Side-chain replacements in a minibinder against a TetR/AcrR family regulator

The target is a TetR/AcrR family transcription regulator from Bacillota.

Target sequence: MKPKSLESKKKIINVALELMQHQGYEGMTVDDIIKAAKISVGTFYHYFNSKADILQEAYKTMDNYFEEYVVARLLAECSPIEQINKFFHHYALHTTSVGVENIRSIYSTNNSMFTKKRQMEVILENIIKDGQIKGEISTNMPAEEIRRYFFIVIRGLIFDWCVQGGSYSLEEEIDKFVKIQIRAFKPNSC

Starting binder sequence: MSRLEKLEKRLKELITPEEAKKIEENEKLADELARFIFRYMSGMGDSDDDIKEFVEDLKKRIS

This is the structural model for those sequences.
């Protein structure tokens, strides 16, 4: 992908996310996106097969942010426990940056975001494995199961945040729940 | 050079090491920086004027 083409693709994604915030995913059409982004139908289909591809590309952008910035810049010299806390703190920052109405639409839309293992889940699982190797996290449960429990709780929190209209600090609540969850997975006898 | 590396180079031109330390030590300011970095990497508000405006606002909040 040439750099100019990448910038055009990102523009289309951002226009679609703005529309989805107001119309919901199901209420947004390709024609709406084409008009708002001021592009041709041919240009849209040059980059995307469907509006569903836009969601997948938006999640690639989030995955890139986590790999390039969060993991590479913020977690690099942290203990496994610190890494888990920071990982979810930044997950919350990203969620609030997307906006409660967009998140509500994503959570109410039948899509593959929640059924496919994402790079972010792989990142967290590897952090947990490292913590188990270093004796900071219990080995009584496989790392993939601990990762699953973390995301169940965190996604439940995000759902509640959406129900409450974004009326409380998601960052603060996620920080609290992650600390509680971490205690559940500490070793009993090391 | 990655998009993040280009942004980091520009931020180093606009923010002194002393100012960067103050931002990193203030949890709220560090969070604002992370939010800006995400938006920039997403292609939202990624012009040089957007970077300058963000930095100016951030500097007003460090004291």
């Amino acid at each position: 992908m040439k750099p100019k083409s990448l910038e055009s693709k990102k523009k289309i994604i951002n226009v679609a996310l703005e529309l989805m915030q107001h119309q919901g995913y199901e209420g947004m059409t390709v024609d709406d996106i084409i008009k708002a982004a001021k592009i041709s139908v041919g240009t849209f289909y040059h980059y995307f097969n469907s509006k569903a591809d836009i969601l997948q590309e938006a999640y690639k952008t989030m995955d890139n942010y986590f790999e390039e910035y969060v993991v590479a810049r913020l977690l690099a010299e942290c203990s496994p426990i610190e890494q888990i806390n920071k990982f979810f703190h930044h997950y919350a920052l990203h969620t609030t940056s997307v906006g409660v109405e967009n998140i509500r639409s994503i959570y109410s839309t039948n899509n593959s975001m929640f059924t496919k293992k994402r790079q972010m889940e792989v990142i967290l699982e590897n952090i947990i494995k490292d913590g188990q190797i270093k004796g900071e996290i219990s080995t009584n449960m496989p790392a993939e199961e601990i990762r699953r429990y973390f995301f169940i709780v965190i996604r439940g929190l995000i759902f509640d945040w959406c129900v409450q209209g974004g009326s409380y600090s998601l960052e603060e609540e996620i920080d609290k729940f992650v600390k509680i969850q971490i205690r559940a997975f500490k070793p009993n006898s090391c | 050079m990655s998009r993040l590396e280009k942004l980091e180079k520009r931020l180093k031109e606009l923010i002194t090491p002393e100012e960067a330390k103050k931002i990193e030590e203030n949890e709220k300011l560090a969070d604002e920086l992370a939010r800006f970095i995400f938006r920039y990497m997403s292609g939202m508000g990624d012009s040089d004027d957007d970077i300058k405006e963000f930095v100016e606002d951030l500097k007003k909040r460090i004291s």

None of these binders has been made or assayed; all structures and binding effects are predictions.

Q: In the binder's third helix, E27 lies near the target's like-charged D175, while D31 hydrogen-bonds to target H89 and rests against H89 and L93. How does E27R+D31Y compare with the parent sequence (the best so far, here the starting binder)?

A: Predicted binding is much weaker, and no reliable binding pose emerges. Arginine should suit a nearby acid, so tyrosine's bulk may be the problem, but the two effects cannot be separated.

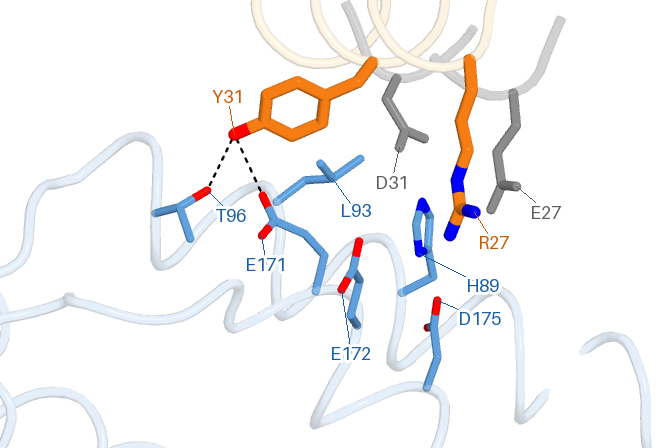
E27R+D31Y near target H89, L93 and D175, with old side chains gray, new ones orange and target residues blue. These views use one predicted model apiece and draw its polar contacts as dashes; a bond that most other predictions lack is treated as absent in the text.

Q: Binder R3, in the first helix, forms a salt bridge with target E7 but sits near target K10. A34, in the third, grazes target Y65, Y69, H90 and L93. What does R3H+A34M do?

A: It is predicted to be strongly deleterious. H3 makes no lasting contact. M34 packs against target Y69, L74, H90 and L93, but binder L4 and M41 lose target E68, suggesting that the extra bulk disturbs the fit elsewhere.

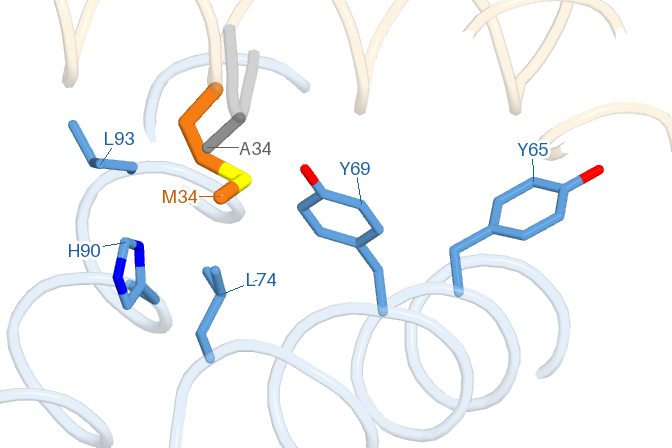
A34M among target Y65, Y69, L74, H90 and L93.

Q: Binder D31 holds target H89 and L93, and I37 packs against target Y65 and Y69. How does D31P+I37V fare?

A: Predicted binding is far weaker. V37 keeps both tyrosines, whereas P31 retains only L93. The lost H89 hydrogen bond and proline's tendency to distort helices are plausible causes.

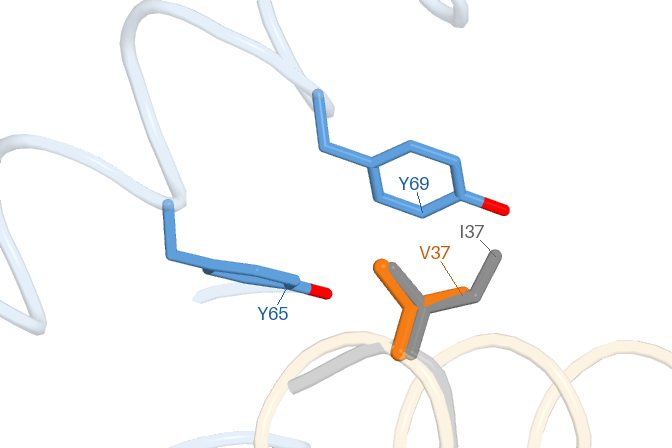
I37V beside target Y65 and Y69.

Q: Binder I37 lies against target Y65 and Y69, and F38 against target Y65 and H94. What follows from I37F+F38W?

A: The pair is predicted to be highly deleterious, leaving no dependable pose. Enlarging both neighbors may overcrowd the surface around Y65.

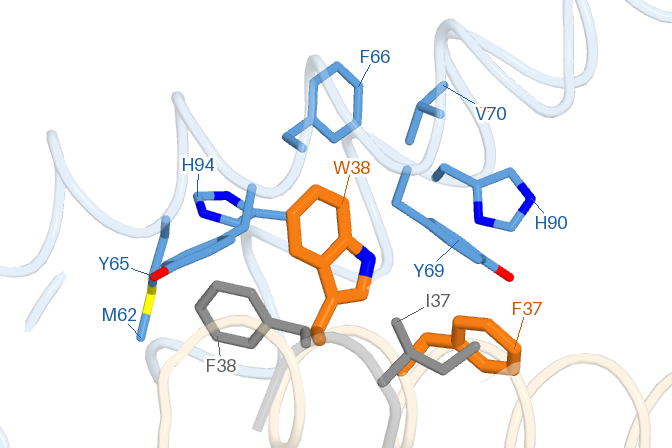
I37F+F38W near target Y65, Y69 and H94.

Q: Binder L4, in the first helix, packs against target E68, Y69 and R73, while A34 lightly touches the target around Y65. What is the effect of L4P+A34I?

A: Predicted binding is much weaker, and the binder's placement becomes uncertain. Proline could unsettle the first helix, and branched isoleucine may not fit alanine's space.

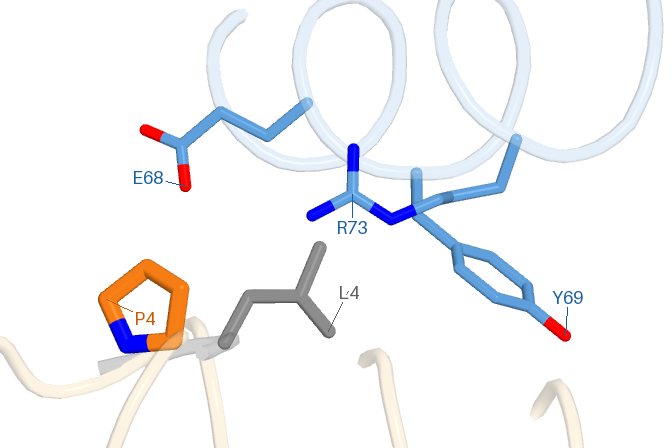
L4P laid onto the parent's pose, with target E68, Y69 and R73.

Q: Binder R3 pairs with target E7, while I37 and F38 flank target Y65. How does R3Y+I37Y+F38K compare?

A: It is predicted to be severely deleterious, with no trustworthy pose. One likely cost is placing a charged lysine where phenylalanine packs among aromatic rings.

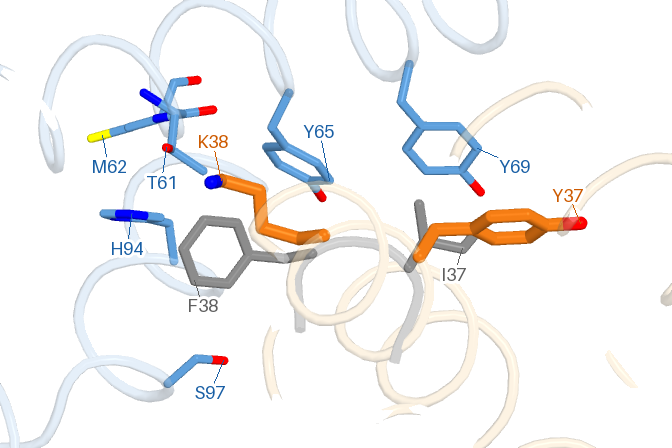
I37Y+F38K laid onto the parent's pose, near target Y65, Y69 and H94.

Q: Binder R35, in the third helix, hydrogen-bonds to target T96 and forms a salt bridge with target E171. I37 contacts target Y65 and Y69. What does R35I+I37V do?

A: Predicted binding is stronger, and this becomes the parent sequence. I35 packs against target L93 and S97, V37 keeps both tyrosines, and binder A34 gains a backbone hydrogen bond to target Y65. Compact nonpolar side chains may let the helix seat better, outweighing arginine's lost polar contacts, though neither replacement is tried alone.

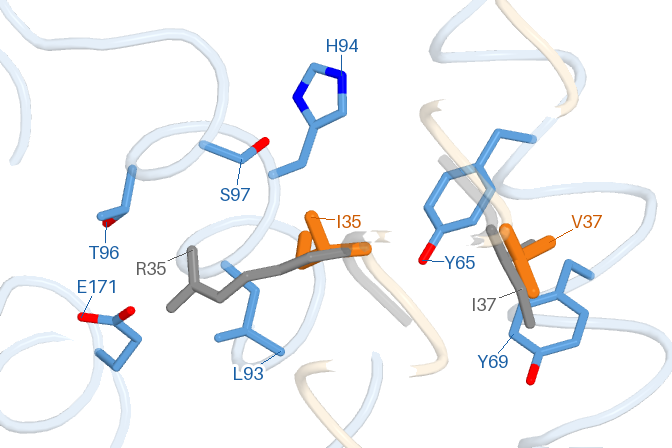
R35I+I37V with target Y65, Y69, L93, T96, S97 and E171.

Q: In this parent, binder R3 sits near the like-charged target K10, and F38 packs against target Y65 and H94. S42, ending the third helix, makes a backbone hydrogen bond to target N14. What about R3D+F38Y+S42A?

A: The set is predicted to be neutral, so the parent stays. D3 forms a salt bridge with K10, Y38 adds a hydrogen bond to H94, and both A42 and binder G43 make backbone hydrogen bonds to N14. Why these additions bring no net gain is unclear.

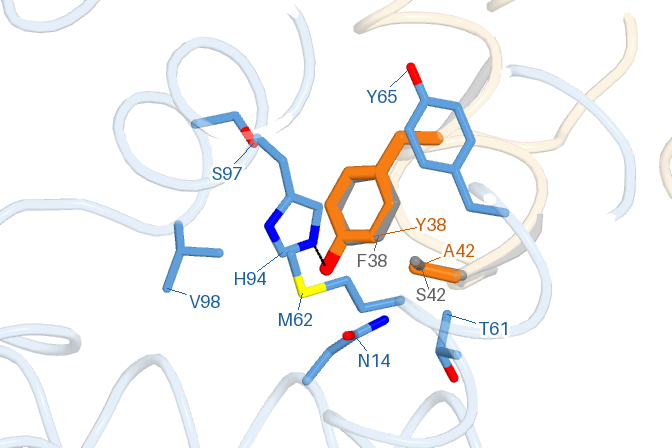
F38Y+S42A near target N14, Y65 and H94.

Q: Binder E24, in the second helix, has no stable target contact, and F38 rests on target Y65 and H94. How does E24M+F38Y fare?

A: Predicted binding is far weaker, and the binder shifts. M24 makes no lasting contact. Y38 leaves Y65, packing against target Y69, V70, L93 and H94 and hydrogen-bonding to H90, while binder D31 approaches the like-charged target E171. The shift probably matters, but F38Y keeps its place in the previous trial, so tyrosine alone does not explain it.

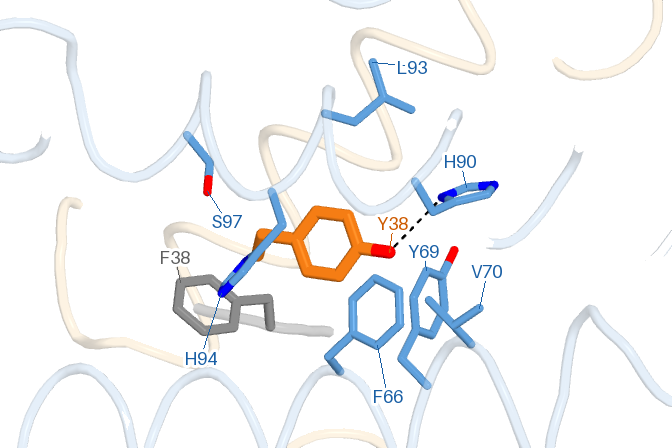
F38Y among target Y69, V70, H90, L93 and H94.

Q: Binder L4 packs against target E68 and Y69, and the backbone of S42 bonds to target N14. What results from L4I+S42W?

A: A large deleterious effect is predicted. W42 keeps the backbone bond and reaches target I13, L17, A58 and T61. However, I4 loses E68 and binder I35 loses target S97, so accommodating tryptophan may cost established packing.

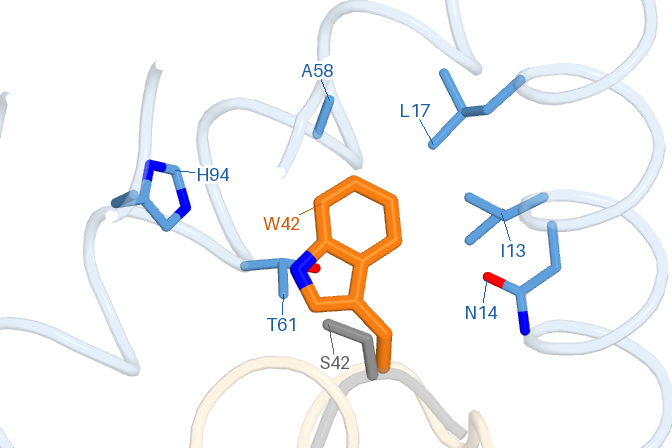
S42W with target I13, N14, L17, A58 and T61.

Q: Binder D31 engages target H89 and L93, L33 brushes target Y69, and the backbone of A34 bonds to target Y65. What does D31E+L33F+A34E do?

A: Predicted binding is much weaker. E31 keeps its hydrogen bond to H89 but stops packing against it, and F33 still only brushes Y69. E34 adds packing against target L74 and H90 and a hydrogen bond to H90, which may not repay partly burying a charge.

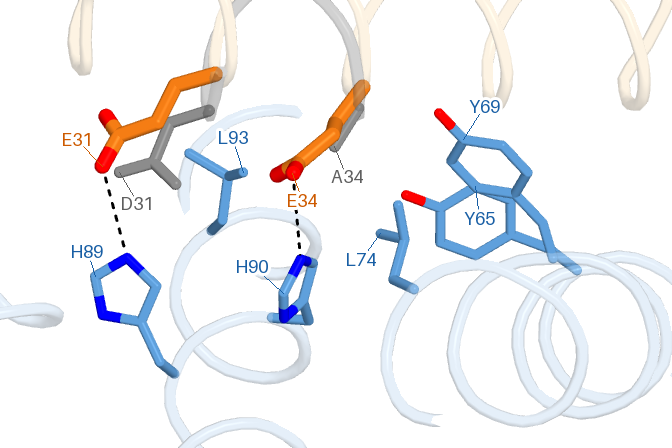
D31E+A34E near target Y65, L74, H89, H90 and L93.

Q: Binder E8, in the first helix, packs against target R73 and forms a salt bridge with it. L33 skims target Y69, and V37 contacts target Y65 and Y69. How does E8D+L33V+V37I compare?

A: Here predicted binding is weaker. The shorter D8 keeps the salt bridge without the packing, V33 remains peripheral, and I37 loses Y65. Either loss could contribute.

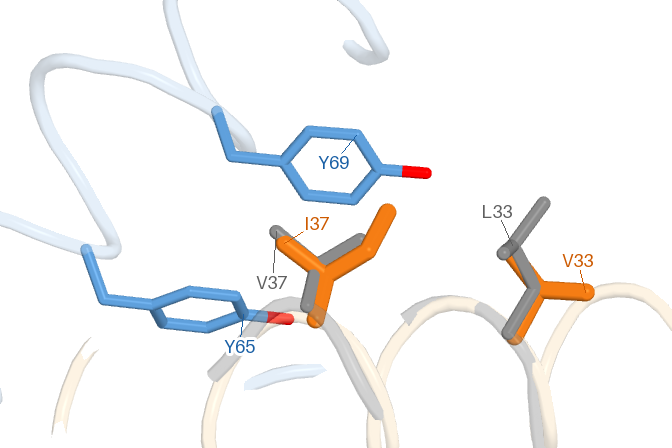
L33V+V37I beside target Y65 and Y69.

Q: Binder E8 pairs with target R73, and G43, in the loop after the third helix, lightly touches target K10 and N14. What is the effect of E8A+G43A?

A: It is predicted to be strongly deleterious, and no convincing pose is found. Alanine cannot form the salt bridge, and the loop may need backbone angles that favor glycine.

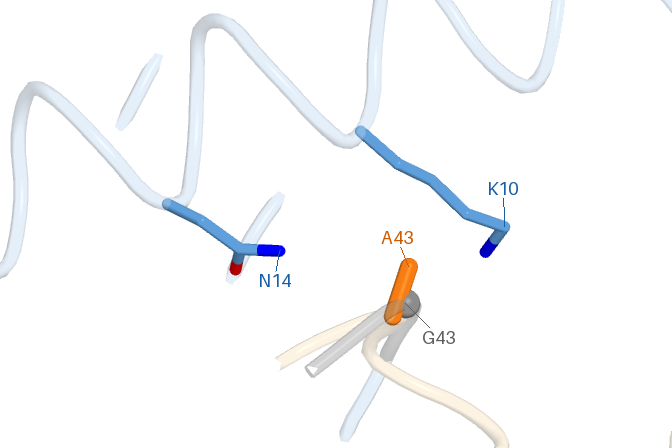
G43A laid onto the parent's pose, with target K10 and N14.

Q: Binder R3 is near target K10, and I35 packs against target L93 and S97. M41, late in the third helix, bonds through its backbone to K10 and packs against target Y65 and E68. What about R3Y+I35V+M41L?

A: The combination is predicted to be deleterious. Y3 only grazes target E7 and K10, V35 hardly reaches L93 and S97, and L41 loses E68 while keeping its other contacts. Reduced reach at 35 and 41 plausibly loosens the packing.

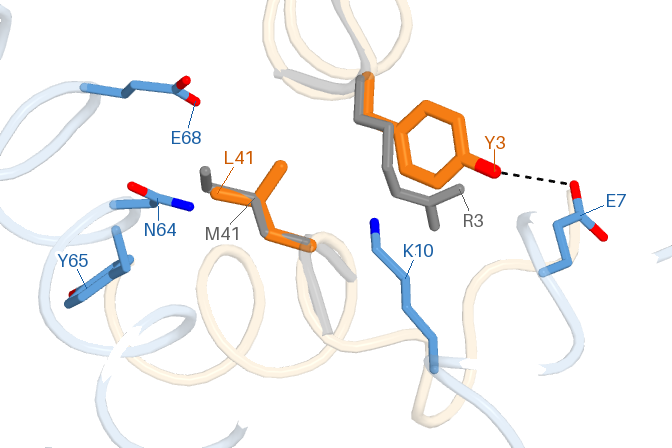
R3Y+M41L near target E7, K10, Y65 and E68.

Q: Binder R3 lies close to target K10, E27 now has no stable target contact, and F38 packs against target Y65 and H94. How does R3D+E27D+F38Y fare?

A: Predicted binding is stronger, and all three replacements pass into the new parent sequence. D3 turns a repulsion into a salt bridge with K10, and Y38 keeps its packing while hydrogen-bonding to H94. Both plausibly help, yet R3D+F38Y+S42A is predicted to be neutral. D27 makes no lasting contact, so the contacts leave that difference unexplained.

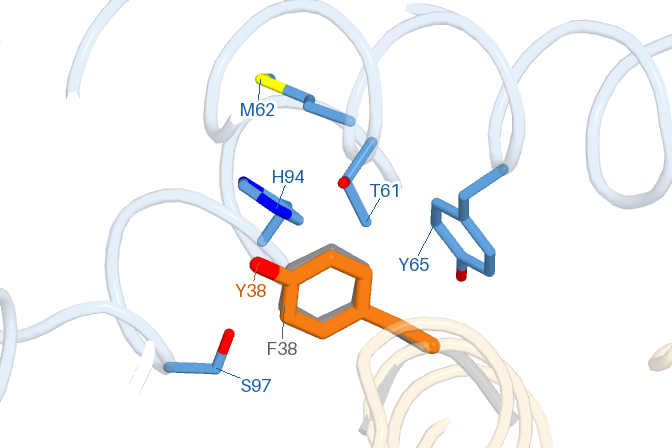
F38Y with target T61, M62, Y65, H94 and S97.

Q: Binder D3 and E8 form salt bridges with target K10 and R73, respectively, and the backbone of A34 bonds to target Y65. What does D3Q+E8A+A34G do?

A: Predicted binding is far weaker, with no reliable pose. Both charge pairs become impossible, and glycine may destabilize the third helix.

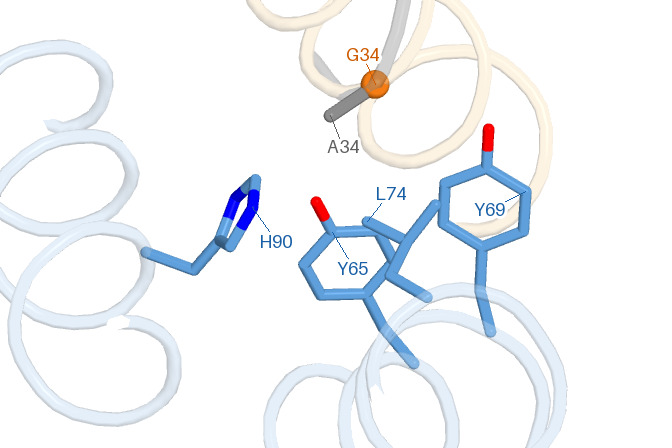
A34G laid onto the parent's pose, with target Y65, Y69, L74 and H90.

Q: Binder A34 bonds to target Y65, while G43 skims target K2, K10 and N14. What follows from A34I+G43N?

A: This pair is predicted to be highly deleterious, and its placement is uncertain. Both sites may have little spare room, although neither replacement is isolated.

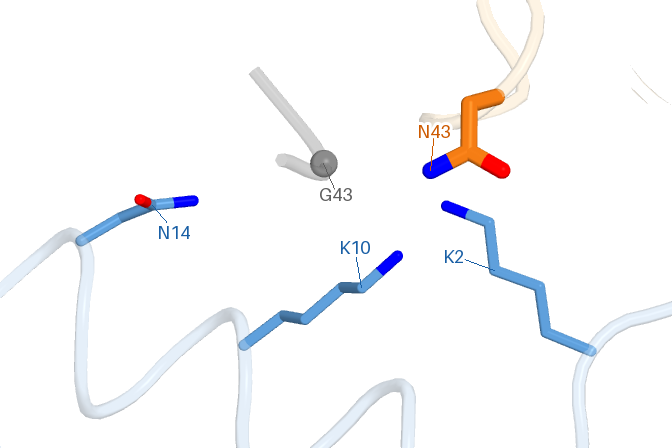
G43N laid onto the parent's pose, with target K2, K10 and N14.

Q: Binder E5, in the first helix, grazes target R73, I35 packs against target L93 and S97, and loop residue D46 forms a salt bridge with target K2. How does E5D+I35L+D46E compare?

A: Predicted binding is much weaker, and no dependable pose remains. Each replacement preserves charge or nonpolar character, so exact shape may matter, but no contacts are available to identify the cause.

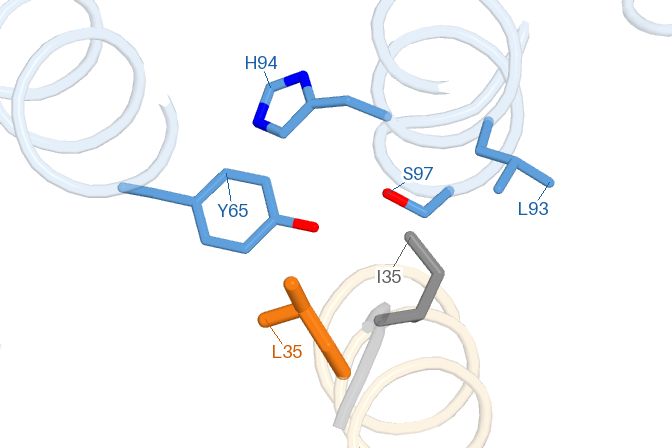
I35L laid onto the parent's pose, with target Y65, L93, H94 and S97.

The best design overall is R3D+E27D+R35I+I37V+F38Y, with a confidently modelled interface and much stronger predicted binding than the starting binder.

Final binder sequence: MSDLEKLEKRLKELITPEEAKKIEENDKLADELAIFVYRYMSGMGDSDDDIKEFVEDLKKRIS

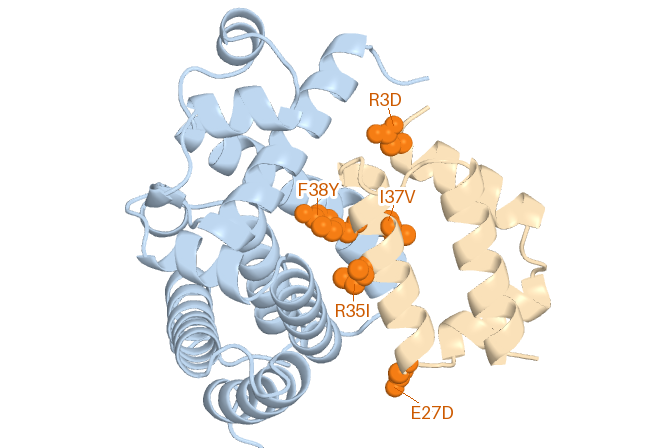
The final complex, with the target pale blue, the binder pale orange and the side chains that differ from the start as orange spheres.

Against this target, the predictions favor a closely fitted third helix. Binder D31 engages target H89 and L93, small A34 bonds through its backbone to target Y65, and branched, nonpolar I35 covers target L93 and S97. Compact V37, aromatic Y38 and long, flexible M41 surround target Y65, with Y38's hydroxyl bonding to target H94.

At the edges, the predictions favor acidic binder residues facing target bases: D3 with K10, E8 with R73 and D46 with K2. Binder L4 packs against target E68 and Y69, while S42 and M44 meet target N14.

Because the replacements come in groups, single-position lessons remain inferences. The predictions disfavor designs with proline in the contacting helices, anything but alanine at 34 or glycine at 43, a shortened or uncharged residue at 8, a charge at 38, or large aromatic rings at 31, 37 or 42. Extra contacts alone do not ensure stronger predicted binding.